The starting design is a 65-residue minibinder with three helices, two of which lie across a mostly β-strand surface of its target, a pyridoxamine 5'-phosphate oxidase N-terminal domain-containing protein. All the structures and outcomes here are computed predictions, untested at the bench.

The target sequence: MTWKSNFEKGKEVVLATSSKDNIPNANIVISLGFVDDKLLVADCQMNNTIKNLKENQNICVVGGYFRIKGKVEIYSSGKYFDLCVKDNSDYKVNNAILITINDIFDLDKITSVE

The starting binder: SRRRRILREILRDALRVFESRGLNRSAAQQAFDFAARQLRAEGASPEDSAEVLAELAVEMRSMAS

On the binder's second helix, R25 forms a salt bridge with target E12, while R25 and Q29 hydrogen-bond to the target backbone at I28 and A26, respectively. Binder F32 covers target V14, A26 and I28. The third helix runs alongside, from binder P46 against target N22 to binder R61 against target G64. Each round mutates the working design, the best binder so far.

Following P46Y + L53W, how does predicted binding compare with the start? It is far worse, so the start remains the working design. Both positions are on the third helix, where P46 meets target N22 and L53 rests against target A16 and A26. The variant cannot be placed reliably on the target. Tryptophan may be too bulky for the leucine's space, though either mutation could be responsible.

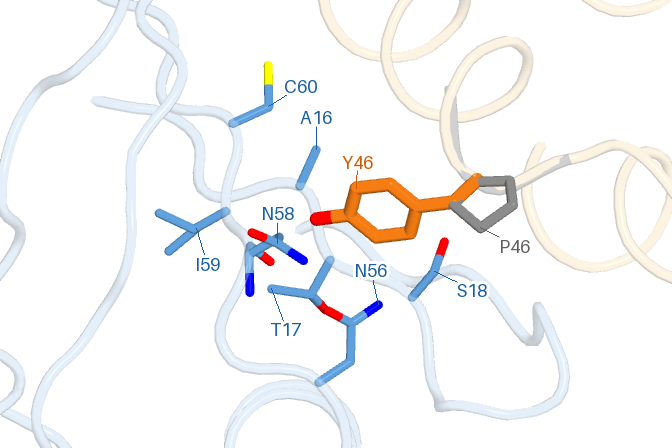
P46Y laid onto the earlier design's pose near target A16, T17, S18, N56, N58, I59 and C60, with the old side chain gray, the new one orange and the target's residues blue. Only one of the repeated predictions is pictured each time, with dashes for its possible hydrogen bonds; the description keeps to bonds found in a majority of the models.

What does A57S + E59Q do to predicted binding? Improvement, and both mutations carry forward. On the third helix, serine 57 touches target V14 and V62 just as alanine did, while position 59 has no lasting contact before or after. The binder gains a hydroxyl and sheds a negative charge, but the contacts do not explain the benefit.

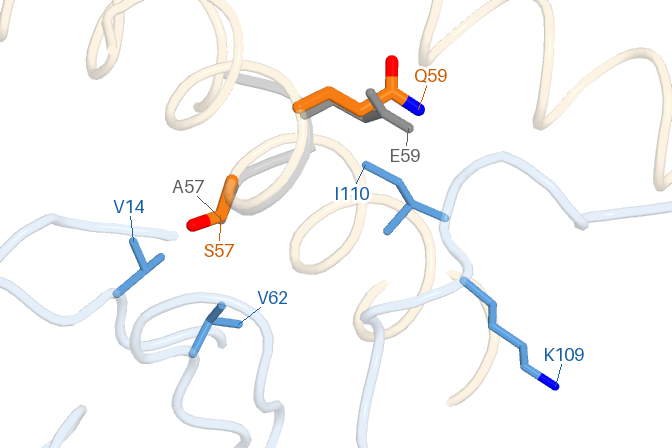
A57S + E59Q with target V14, V62, K109 and I110.

Up, down or flat: where does R25P send modelled binding? Far down, and it is dropped. The second helix gives up the arginine that pairs with target E12 and leans on I28, and no dependable pose emerges. Proline has no charge to offer and lacks a backbone NH, so it may also disturb the helix.

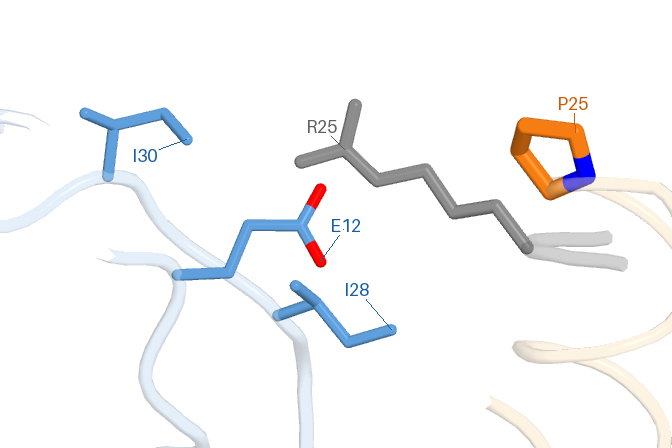
R25P with target E12, I28 and I30.

Is L39I + S57A bad news for predicted binding? Yes, very bad, so neither is kept. On the second helix, isoleucine 39 engages target P24, which leucine only grazed, but binder S49 loses its contact with that proline. Alanine 57 still meets target V14 and V62. Undoing the serine may be costly, as may putting a β-branched residue in a helix; this pair cannot separate the two.

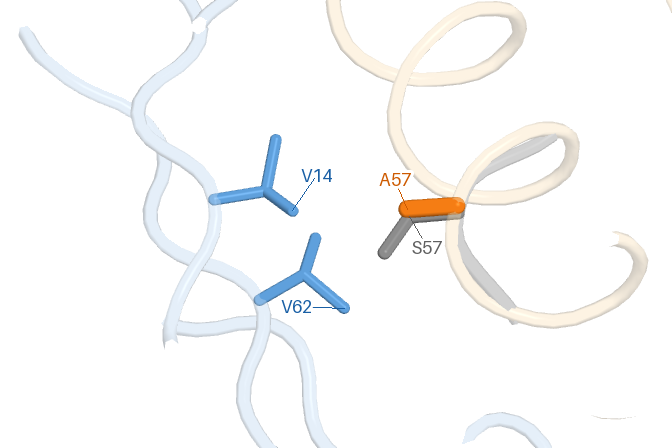
S57A with target V14 and V62.

Does L53R + R61S strengthen computed binding? No, it gets much weaker, and the working design stands. These third-helix residues had met target A16 and A26 (L53) and G64 (R61), and the variant has no convincing placement. Burying a charge against two alanines is a plausible cause, although shortening residue 61 could contribute.

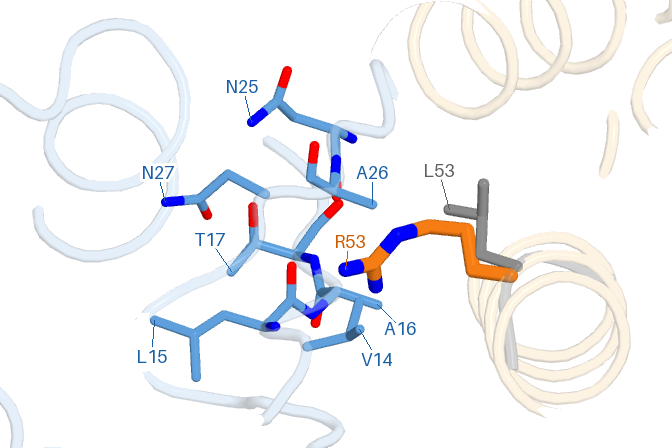
L53R laid onto the earlier design's pose, beside target V14 to T17 and N25 to N27.

Following E51T + R61I, how does the binder compare with the working design? It is predicted to bind far worse and is set aside. Binder E51 had only brushed target R67, with R61 lying against target G64, yet the whole binding arrangement becomes uncertain. Both replacements are β-branched and might unsettle the third helix.

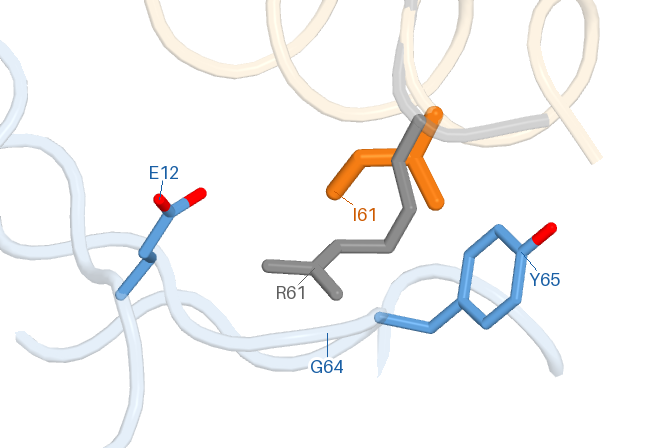
R61I with target E12, G64 and Y65.

What verdict describes the predicted effect of A50F on binding? Improvement, and it joins the working design. Alanine at this third-helix position reached only target C60. Phenylalanine spreads across target A16, T17 and S18 on one strand and N58, I59 and C60 on another, while binder L39 settles against target P24. The ring appears to fill space that a methyl group left open.

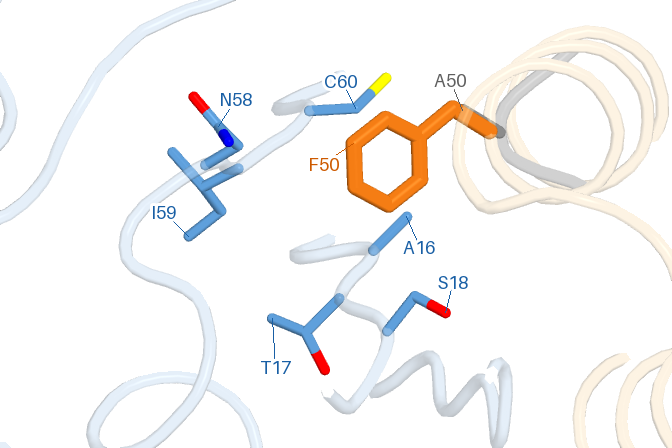
A50F with target A16, T17, S18, N58, I59 and C60.

Is expected binding up, down or flat with F32M + S62W? About flat, so the pair is not adopted. On the second helix, methionine 32 keeps the phenylalanine's contacts with target V14, A26 and I28 and adds N27. On the third, tryptophan 62 skims target Y65 as serine did. A flexible hydrophobic chain seems able to stand in for the ring at 32.

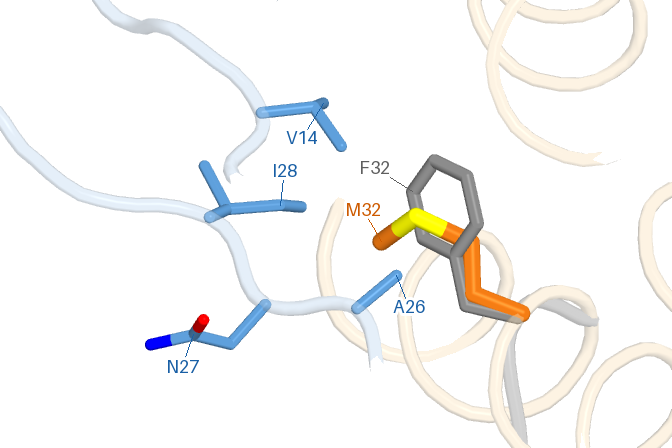
F32M with target V14, A26, N27 and I28.

Does F32A + R61I spell bad news for modelled binding? Yes, the loss is large, and both are discarded. No trustworthy pose remains. Alanine is probably too short to cover target V14, A26 and I28, while isoleucine replaces an arginine that now lies along target G64 and Y65. R61I also appeared in an earlier steep decline, so F32A cannot take the blame alone.

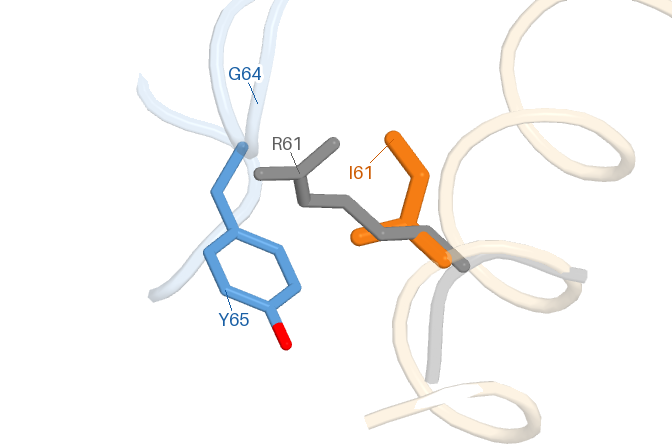
R61I with target G64 and Y65.

Does R8N + R25L strengthen predicted binding? No, it weakens greatly, and the arginines stay. On the first helix, position 8 loses only a glancing contact with target E114. Leucine 25 still touches target I28 but cannot make the salt bridge to E12. Together with R25P, this suggests that the charge at 25 matters, though R8N is not tested alone.

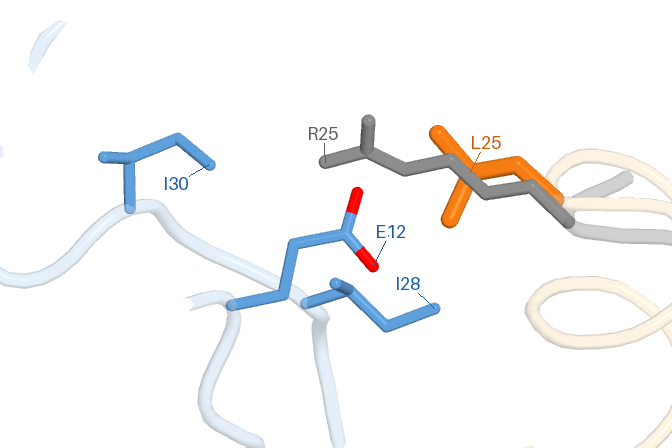
R25L with target E12, I28 and I30.

After A36I, how does computed binding compare with the working design? It is worse, so alanine remains. The larger second-helix residue reaches beyond target P24 to N25 and A26. However, binder Q29 loses its hydrogen bond to the target A26 backbone and its contact with N27, and binder P46 leaves target N22. Extra bulk here seems to wedge other parts of the interface apart.

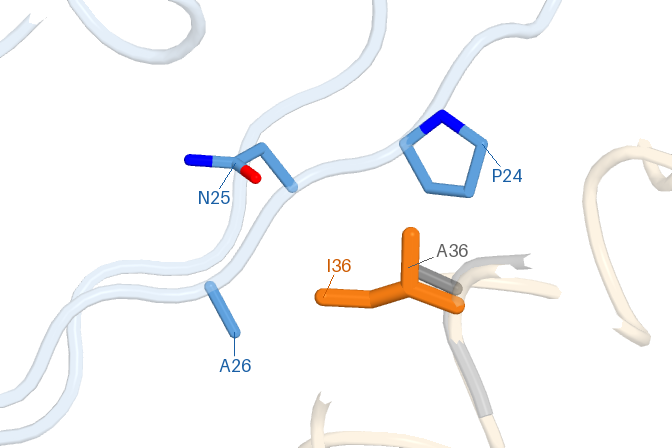
A36I with target P24, N25 and A26.

What is the predicted consequence of F50A + L53A for binding? Decline, and a steep one, so neither carries forward. The third helix loses the ring spanning the target strands around A16 and C60, along with the leucine against target A16 and A26. The binder no longer docks with any certainty, probably because too little hydrophobic surface remains.

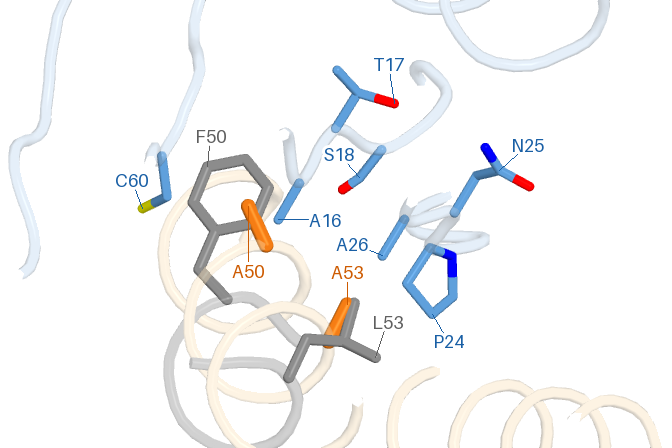
F50A + L53A with target A16, T17, S18, P24, N25, A26 and C60.

Up, down or flat: how does R61F move predicted binding? Roughly flat, and the working design keeps arginine. Phenylalanine lies against the same target loop residues, G64 and Y65, and binder S62 makes fuller contact with that tyrosine. Position 61 apparently needs no charge. Arginine and phenylalanine both offer a flat group, which the serine and isoleucine tried earlier lack.

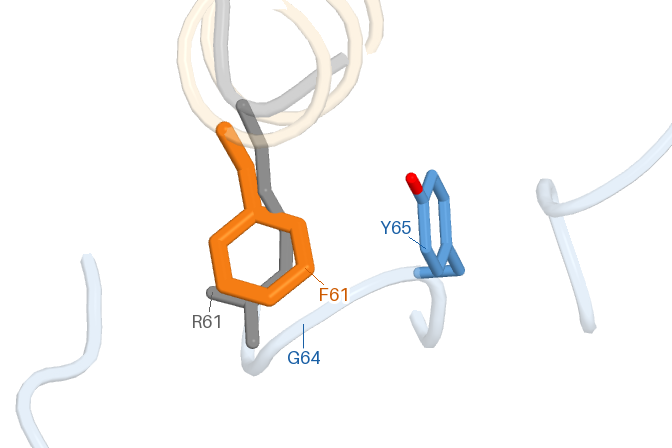
R61F with target G64 and Y65.

Is A44D + S65M bad news for expected binding? Yes, it falls sharply, and the pair is left behind. Both are binder loop positions: A44 only grazed target N22, and S65, at the chain's end, had no consistent partner. The variant's position on the target is unresolved, a result those sparse contacts do not explain.

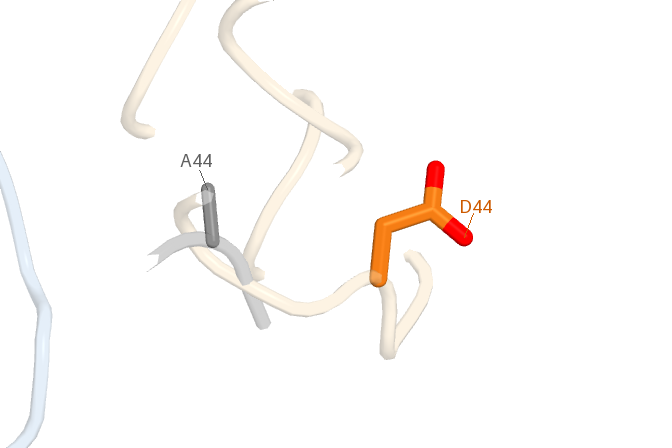
A44D laid onto the earlier design's pose, with no target residue near enough to draw.

Does F50R + Q59L strengthen modelled binding? No, it becomes far weaker, and neither is retained. Arginine 50 reaches most of the ring's partners but misses target S18, while position 59 stays out of contact. Binder E51 gains a salt bridge to target K69, but binder Q29, F32 and P46 lose touch with target N27, I28 and S18, respectively. A likely reading is that the patch facing position 50 prefers nonpolar bulk to a charge.

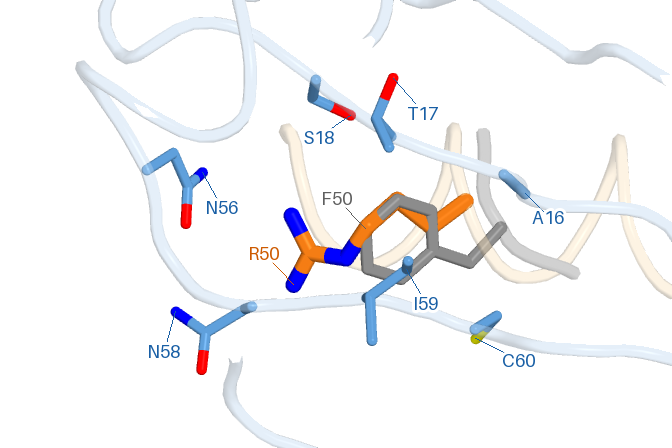
F50R with target A16, T17, S18, N56, N58, I59 and C60.

Following Q59E, how does the binder compare with the working design? It is predicted to bind comparably, so glutamine stays. Neither side chain holds a contact with the target from this third-helix position. Since undoing E59Q changes little, A57S probably supplied the benefit when the two arrived together.

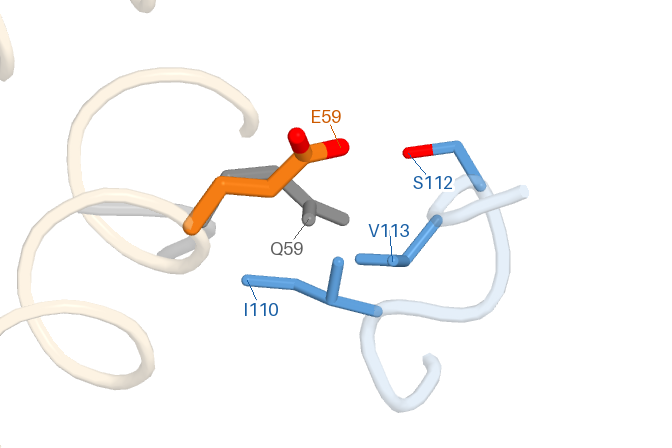
Q59E with target I110, S112 and V113.

Which word sums up E51D + S62R for predicted binding? Improvement, and both enter the working design. Aspartate 51 forms a salt bridge with target R67, where glutamate had no persistent contact. Farther along the third helix, arginine 62 lies against target Y65, which serine only skimmed, and pairs with target D108. Each mutation meets an opposite charge, so either or both may account for the gain.

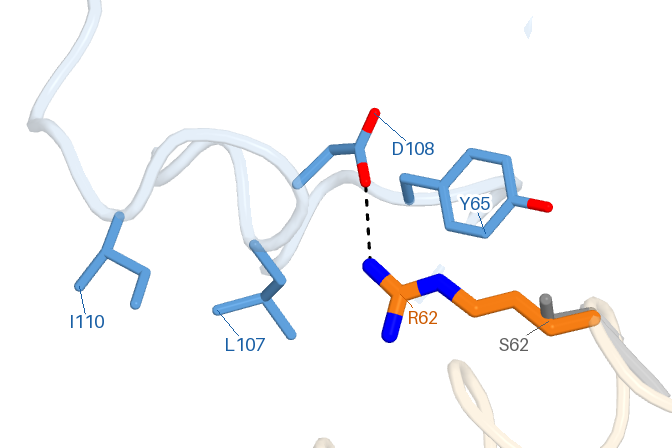
S62R with target Y65, L107, D108 and I110.

Does R40Y leave computed binding up, down or flat? About flat, and it is not taken up. Tyrosine rests on target I23 from the second helix, as arginine did, suggesting that this contact does not depend on charge. Elsewhere, binder D51 gains a salt bridge with target K69, while binder Q29 loses a hydrogen bond to the target I28 backbone.

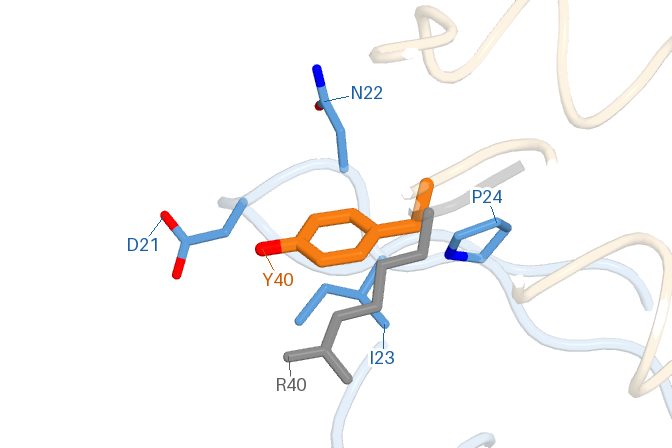
R40Y with target D21, N22, I23 and P24.

Is S45N bad news for predicted binding? No, neither good nor bad, and serine remains. This binder loop residue only brushes target N22 in either form, so exchanging one small polar side chain for another seems to matter little.

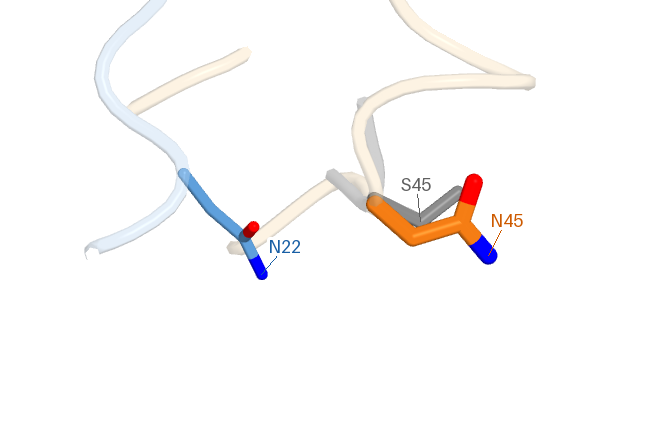
S45N with target N22.

The best design of the series carries A50F + E51D + A57S + E59Q + S62R. It is predicted to bind far better than the start, with a confidently modelled interface.

Its sequence: SRRRRILREILRDALRVFESRGLNRSAAQQAFDFAARQLRAEGASPEDSFDVLAELSVQMRRMAS

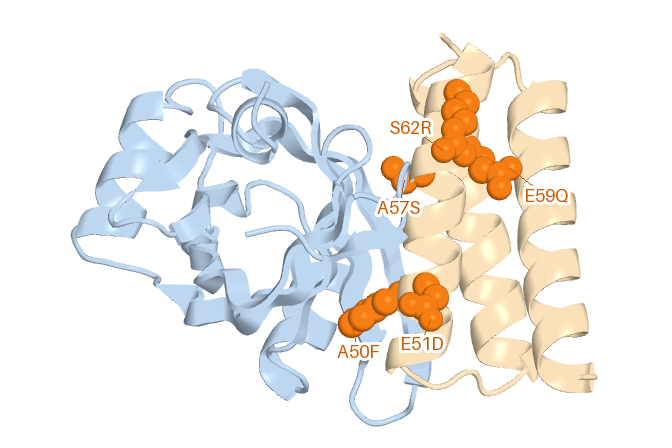
The whole final complex, with the target pale blue, the binder pale orange and the side chains that differ from the start as orange spheres.

So what does this target want from a binder? The predictions favor a hydrophobic center fitted closely to its strands. That means an aromatic ring at binder position 50, spanning target A16 to S18 and N58 to C60, leucine at 53 against target A16 and A26, and phenylalanine or methionine at 32 over target V14, A26 and I28. Small residues suit other binder positions: alanine at 36, beside target P24, and probably serine at 57, beside target V62.

Around that center, they favor complementary charges, with binder R25 facing target E12, binder D51 facing target R67 and binder R62 facing target D108. Binder Q29 adds hydrogen bonds to the target backbone, and position 61 accepts arginine or phenylalanine against target G64 and Y65. Binder positions 40, 45 and 59 show some latitude.

The predictions argue most directly against proline at 25 and extra bulk at 36 in the binder. Paired mutations also warn, less conclusively, against losing the charge at 25, putting a charge at 50 or 53, oversizing 53, trimming the hydrophobic center to alanine, or placing isoleucine at 61. A larger side chain looks most useful where it fills open space and leaves the neighboring contacts intact.